User: The target is a cupin domain-containing protein from an unclassified Symploca.

Target sequence: MNPDSRIVESDTLNWETWLPEQQTDRGNVFWKTIISSDRTVSQDLTLGLAVIPPGEALHPHQHDQSEVYYILEGTGVMFLGKNEHAVKTGTAIYMPGNALHSLKNTGSKPLQFLYVFATDSFADITYRFNSQAQSNS

Starting nanobody: QVQLQESGGGLVQAGGSLRLSCAASGTIKNILREGWYRQAPGKQREWVAGIYVNGKIYYADFVKGRFTISRDNAKNTVFLQMNSLKPEDTAVYYCNRERGLLLGDDDPWGKGTQVTVSS

Here is the predicted structure of the unmutated complex.
């Protein structure tokens, strides 16, 4: 096995979520950190798997890093600034740095998606949720 | 393989109550949620209620406060208390423990328990 290679089976990872006190501002979202330099031998990219329960959302926010979502299952509405777009399995979304965005599950199934940041580690990300984003616009 | 066993179904008149149980034969690691689905004849299986890994509980809109899901961790059992039952609630009820959807269809399902609500 190549010592620099990193292969991760996401089924072995624990689900993570916001602290209870953060969920009011951020939403009720679960995720697995799959590739991130603080956990894997990697750089330049991260990969995570996220789930939004029915009727829940990842609330509006922004961050310096560009990001991609790929919808694996479920349906919802993606908000990019003032624009909204229905999403379903197979939808890909690109967010440039500092774009205001949110994702709402409007379906009856968990909305499951991959997310990728163009950075070494999720620890590099400073999430600025709605009240902070308004002050920067 | 972990097996799920539903029980507690039966025939009940409208307005009545039933309590369903779902026992698991072993531990499933990394569960995202566990809960209940139902399927009436000729219809697709629909979600009823679930408990997510952080303990939060969600119900389908048609429940309207009539059902309560709970878990007994010591007995590895999930319950669905169904009150104010209506003929529309007639279905086979299945429990499920999900690790996350698209990475496999091998999450266990029980065989189901019939609930019949007479008018």
């Amino acid at each position: 096995m190549n010592p620099d290679s990193r292969i991760v089976e996401s089924d072995t990872l624990n689900w993570e979520t916001w602290l209870p006190e953060q969920q009011t501002d951020r939403g009720n979202v679960f995720w697995k950190t799959i590739i991130s330099s603080d956990r894997t031998v990697s750089q330049d990219l991260t990969l995570g798997l996220a789930v939004i329960p029915p009727g829940e959302a990842l609330h509006p926010h922004q961050h310096d890093q560009s990001e991609v979502y790929y919808i694996l299952e479920g349906t919802g509405v993606m908000f990019l600034g003032k624009n909204e777009h229905a999403v379903k399995t197979g939808t890909a979304i690109y967010m440039p740095g500092n774009a205001l965005h949110s994702l709402k599950n409007t379906g009856s199934k968990p909305l499951q998606f991959l997310y990728v940041f163009a950075t070494d580690s999720f620890a590099d990300i400073t999430y600025r949720f709605n009240s902070q984003a308004q002050s920067n616009s | 393989q972990v097996q799920l066993q539903e029980s507690g179904g039966g025939l009940v008149q409208a307005g009545g109550s039933l309590r369903l149980s779902c026992a698991a034969s072993g531990t499933i690691k990394n569960i995202l949620r566990e809960g209940w689905y139902r399927q009436a004849p000729g219809k697709q299986r629909e979600w009823v209620a679930g408990i997510y890994v952080n303990g939060k509980i969600y119900y389908a809109d048609f429940v309207k406060g009539r059902f309560t899901i709970s878990r007994d961790n010591a007995k590895n059992t999930v319950f669905l208390q169904m009150n104010s039952l209506k003929p529309e609630d007639t279905a086979v009820y299945y429990c499920n423990r999900e690790r996350g959807l698209l990475l496999g269809d091998d999450d266990p399902w029980g065989k189901g328990t019939q609930v019949t609500v007479s008018s």

Where is the site?

Reply: Numbering each chain sequentially, the nanobody covers a hydrophobic target patch of Trp15, Phe30, Val51, Pro53 and Pro110, along with polar Asp11, Asn28 and Glu56. All structures and binding effects here are computed, not measured.

User: What does Y52F+V53L+G100N+D105S do?

Reply: Predicted affinity increases, making this design the current lead. In CDR2, Phe52 keeps the tyrosine's contacts, while the longer Leu53 reaches target Trp15 as well as Phe30. In CDR3, Asn100 meets target Asp11 and hydrogen-bonds to Lys32, which glycine did not. Binder position 105 stays off the interface.

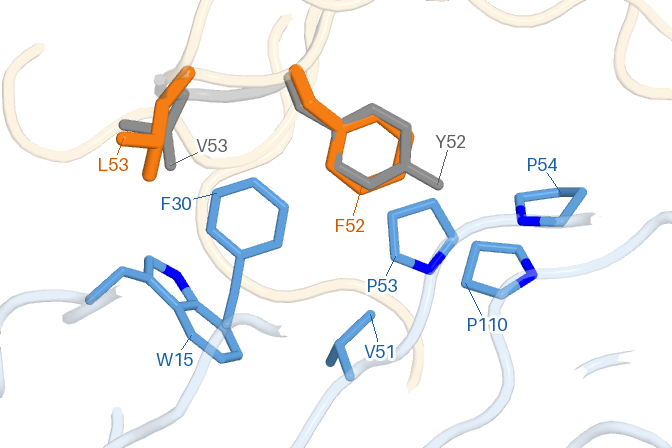
Y52F and V53L near target Trp15, Phe30 and Pro53, with old side chains gray, new ones orange and target residues blue. In every panel, a dashed line is a polar contact in that particular model; the text goes by what most predictions agree on, which may be fewer bonds.

User: And N54M+K56S+Y58F in CDR2?

Reply: It comes out far behind in the prediction. No reliable binding arrangement emerges. The lead's Asn54 and Tyr58 both hydrogen-bond to target Asn28, and Tyr58 also to Glu56, so removing their polar groups is a plausible cause.

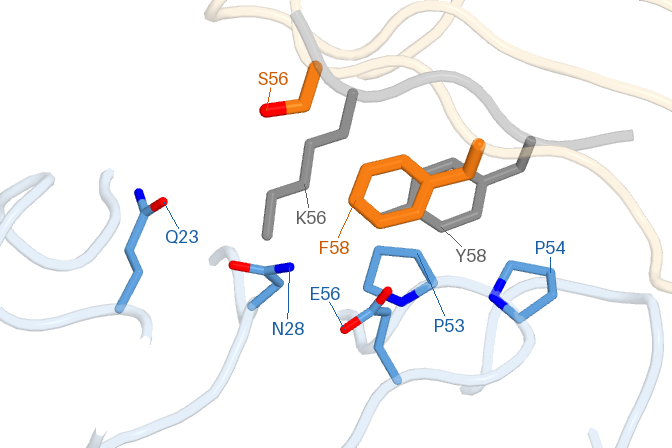
Y58F and K56S near target Gln23, Asn28 and Glu56.

User: What about L53I+L103D?

Reply: Computed binding is essentially unchanged, and the lead stays. Binder Ile53 preserves the contacts with target Trp15 and Phe30. CDR3's Asp103 brings a negative charge near target Glu73, without evident net cost.

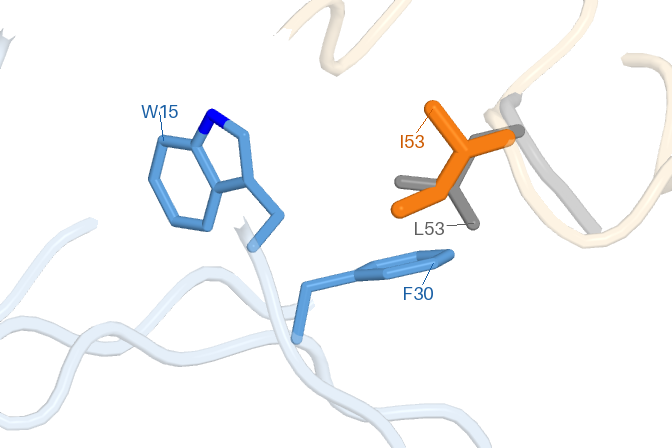
L53I beside target Trp15 and Phe30.

User: How does R33E+L53I+L103G fare?

Reply: The modelled interaction gets stronger, and this becomes the current lead. CDR1 position 33 gives up target Pro110, binder Ile53 retains only target Phe30, and position 103 makes no lasting contact. However, framework Trp47 gains target Pro54, Ser108 and Lys109, so the benefit may be indirect.

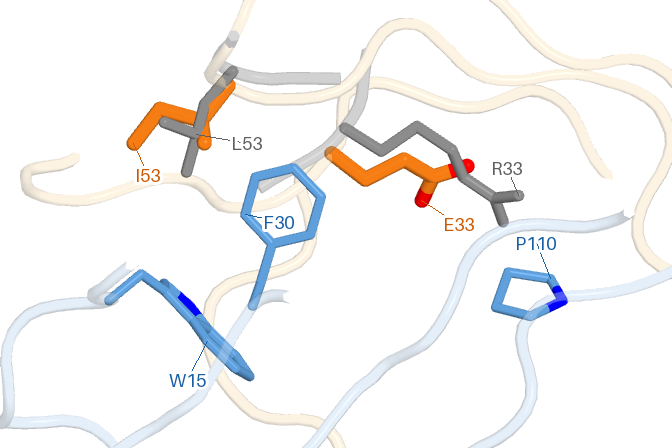
L53I and R33E with target Trp15, Phe30 and Pro110.

User: What happens with F52Y+I53V+N100G+G103L?

Reply: Predicted affinity decreases sharply. Binder Gly100 loses asparagine's hydrogen bond to target Ser10 and its contact with Asp11. Binder Val53 still touches target Phe30, but Tyr52 and Trp47 both lose target Pro110.

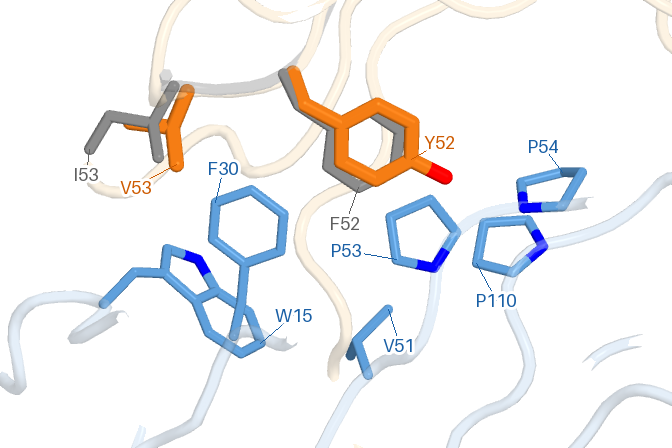
F52Y and I53V near target Phe30, Pro53 and Pro110.

User: And just F52Y+G103L?

Reply: This also falls far behind in the prediction. Binder Leu103 only grazes target Leu72, while Tyr52 and Trp47 again lose target Pro110. The added hydroxyl may fit poorly against this nonpolar surface.

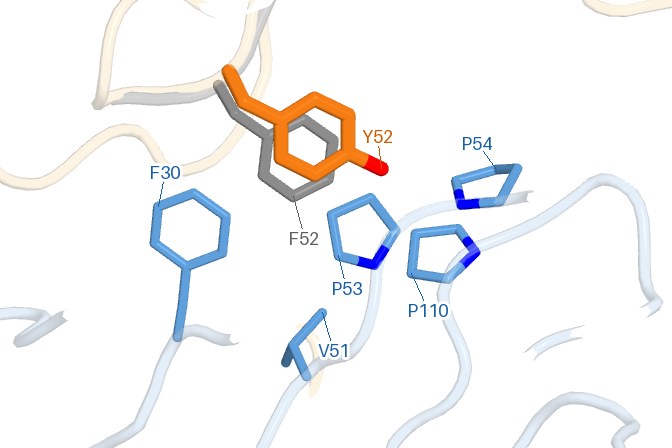
F52Y beside target Phe30, Pro53 and Pro110.

User: What about I31L+F52Y+I53V+N100G?

Reply: Computed binding goes down steeply. Binder position 31 still only brushes target Trp15, Gly100 loses target Ser10 and Asp11, and Tyr52 loses target Pro110. F52Y is common to these three setbacks, which implicates it without isolating it.

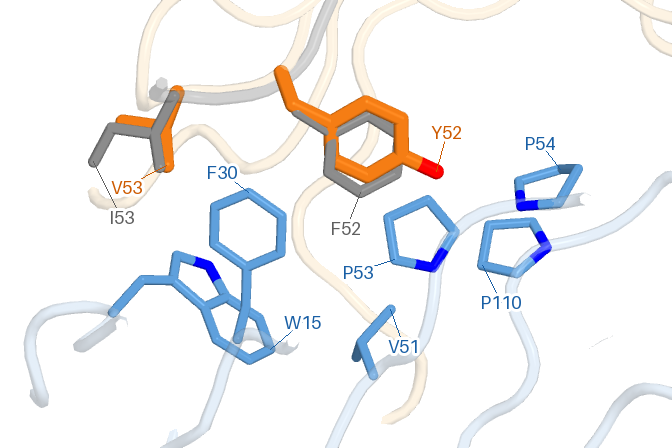
F52Y and I53V with target Trp15, Phe30 and Pro110.

User: How about N30T+L32P+L102I?

Reply: It is expected to reduce affinity. In CDR1, position 30 remains peripheral, while Pro32 loses target Val51, perhaps lacking leucine's reach. In CDR3, position 102 trades target Leu49 for Leu72, and Asn100 loses its bond to target Ser10.

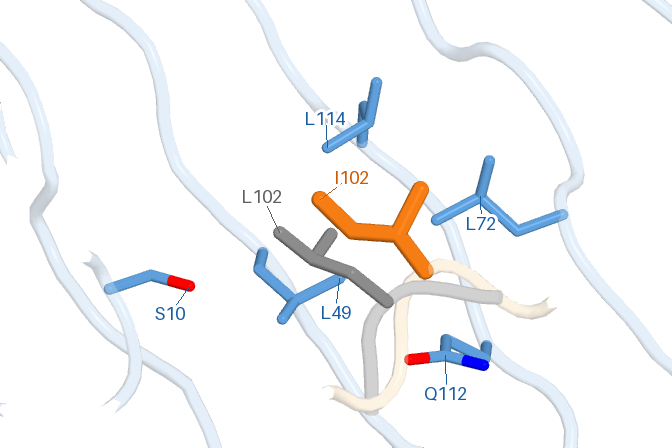
L102I near target Leu49, Leu72 and Gln112.

User: And E34M+I53L+E98N+D106G?

Reply: The modelled interaction gets weaker. Contacts at the mutated positions change little and offer no clear explanation, though binder Asn100 loses target Ser10 and Asp11.

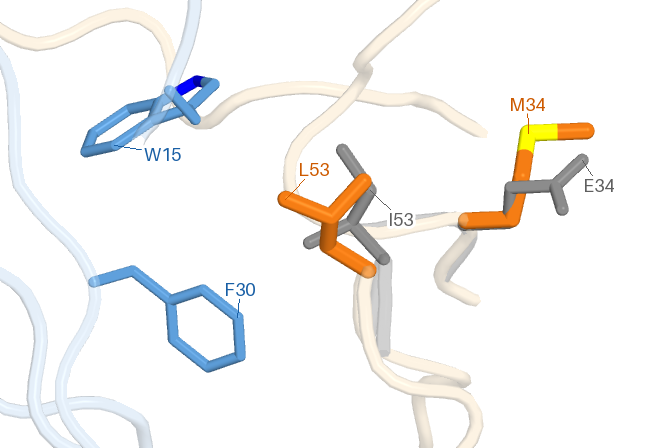
I53L and E34M with target Trp15 and Phe30.

User: What does E33I+I53L do?

Reply: Predicted affinity increases greatly, and this design becomes the current lead. Binder Ile33 rests against target Pro110, where glutamate made no stable contact; a hydrocarbon side chain plausibly suits that nonpolar ring. Binder Leu53 regains target Trp15, and CDR3 adds hydrogen bonds to target Asp11, Lys32 and Gln112. Since I53L also appears in the previous design, Ile33 seems the likelier driver, though neither mutation is tested alone.

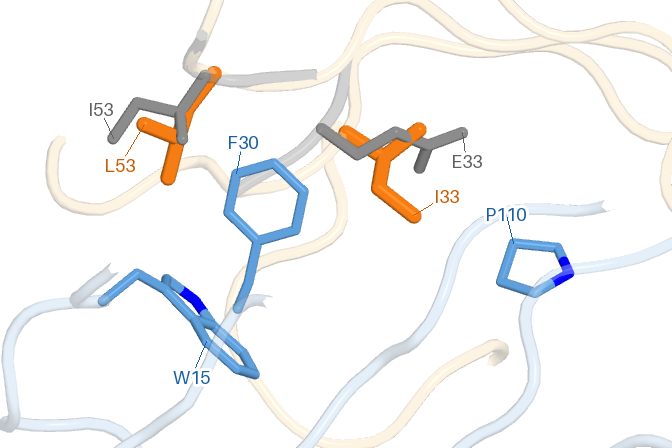
I53L and E33I with target Trp15, Phe30 and Pro110.

User: What about I33L+I57L?

Reply: It comes out far behind in the prediction. Binder Leu33 scarcely reaches target Pro110, and Asn100 loses its backbone bond to target Gln112. Binder position 57 stays outside the interface, suggesting that shape at 33 matters beyond hydrophobicity.

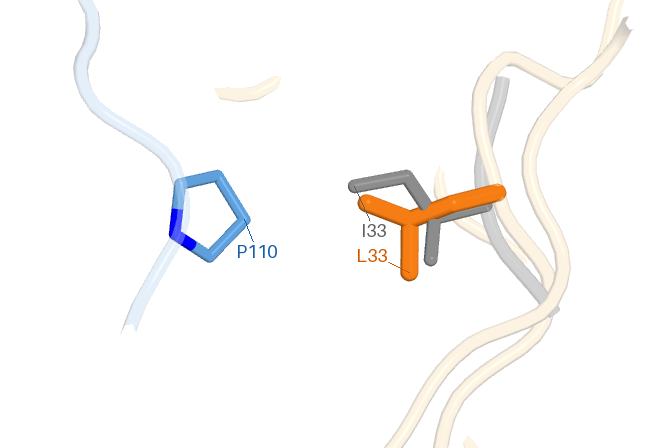
I33L beside target Pro110.

User: And I33S+L53I+D106G?

Reply: Computed binding goes down. The binder's small, polar Ser33 loses target Pro110, a possible cause, and Arg99 loses its bond to target Asp11. Binder Ile53 keeps both aromatic partners, and position 106 remains unengaged.

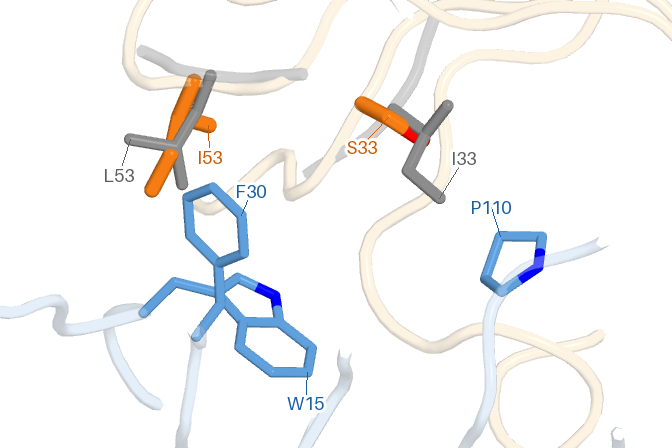
L53I and I33S with target Trp15, Phe30 and Pro110.

User: How does N30M+N54Q+N100Q fare?

Reply: Predicted affinity decreases greatly. Binder Met30 loses a hydrogen bond to the target's Leu13 backbone, and Gln54 loses one to target Asn28. Binder Gln100 still bonds to target Ser10 and Lys32, but not Gln112. The nanobody shifts, suggesting that the longer side chains fit poorly.

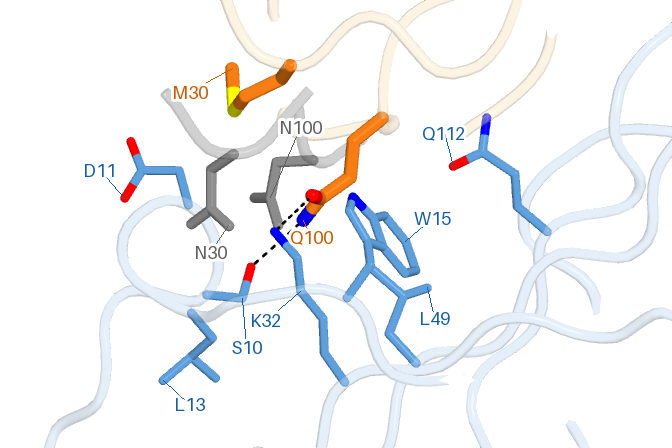
N100Q and N30M near target Ser10, Leu13 and Lys32.

User: What happens with N30Q+F52W+N54F?

Reply: The modelled interaction gets much weaker. The larger side chains touch more target residues, but binder Phe54 cannot keep the hydrogen bond to target Asn28, and binder Ile33 and Trp47 lose target Pro110. Extra bulk may displace these neighbours.

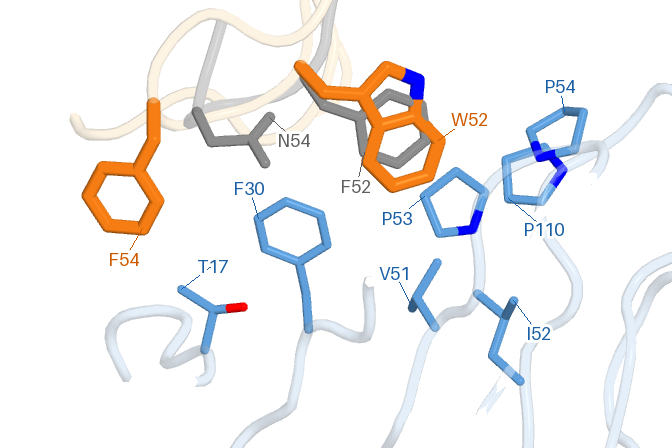
F52W and N54F near target Thr17, Phe30 and Pro110.

User: And Y58Q+L102M?

Reply: This is expected to reduce affinity severely. Binder Gln58 bonds to the target's Pro54 backbone, but gives up tyrosine's ring packing and its bonds to target Asn28 and Glu56. Binder Met102 leaves target Pro110 and Gln112 for Leu72. Either mutation could be responsible.

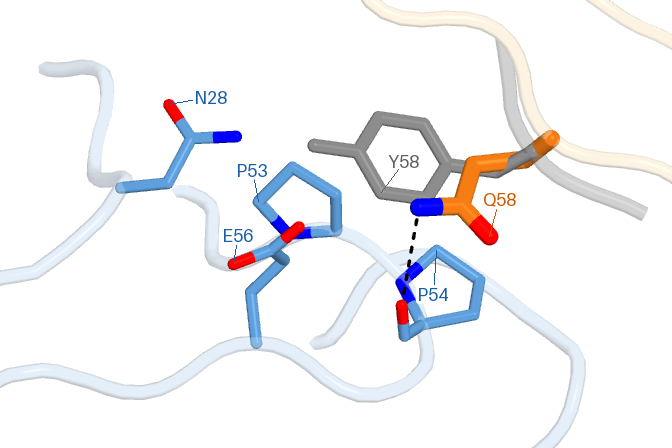
Y58Q near target Asn28, Pro53, Pro54 and Glu56.

User: Which design is best overall?

Reply: The current lead, R33I+Y52F+V53L+G100N+L103G+D105S relative to the start, comes out far ahead of that nanobody in the prediction, with a confidently modelled interface.

Its sequence: QVQLQESGGGLVQAGGSLRLSCAASGTIKNILIEGWYRQAPGKQREWVAGIFLNGKIYYADFVKGRFTISRDNAKNTVFLQMNSLKPEDTAVYYCNRERNLLGGSDDPWGKGTQVTVSS

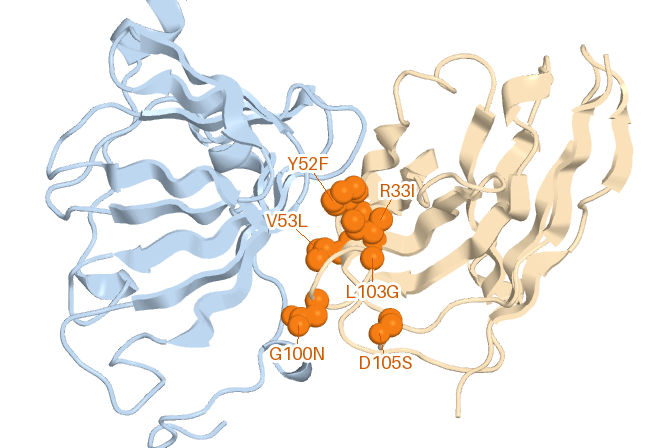
The final complex, with the target pale blue, the binder pale orange and mutated side chains as orange spheres.

User: What does this target want from a binder?

Reply: The predictions favor a closely fitted hydrophobic centre: binder Leu32, Phe52 and Leu53 (or isoleucine) around target Phe30, with Ile33 and Trp47 against target Pro110. Around it, they favor hydrogen bonds from binder Asn54 and Tyr58 to target Asn28, from Asn100 to target Ser10 and Lys32, and from the Leu102 backbone to target Gln112.

They disfavor designs with tyrosine or tryptophan at binder position 52, leucine or serine at 33, proline at 32, or replacements for Asn54, Tyr58, Asn100 or Leu102. Because the mutations come in groups, each individual preference remains an inference.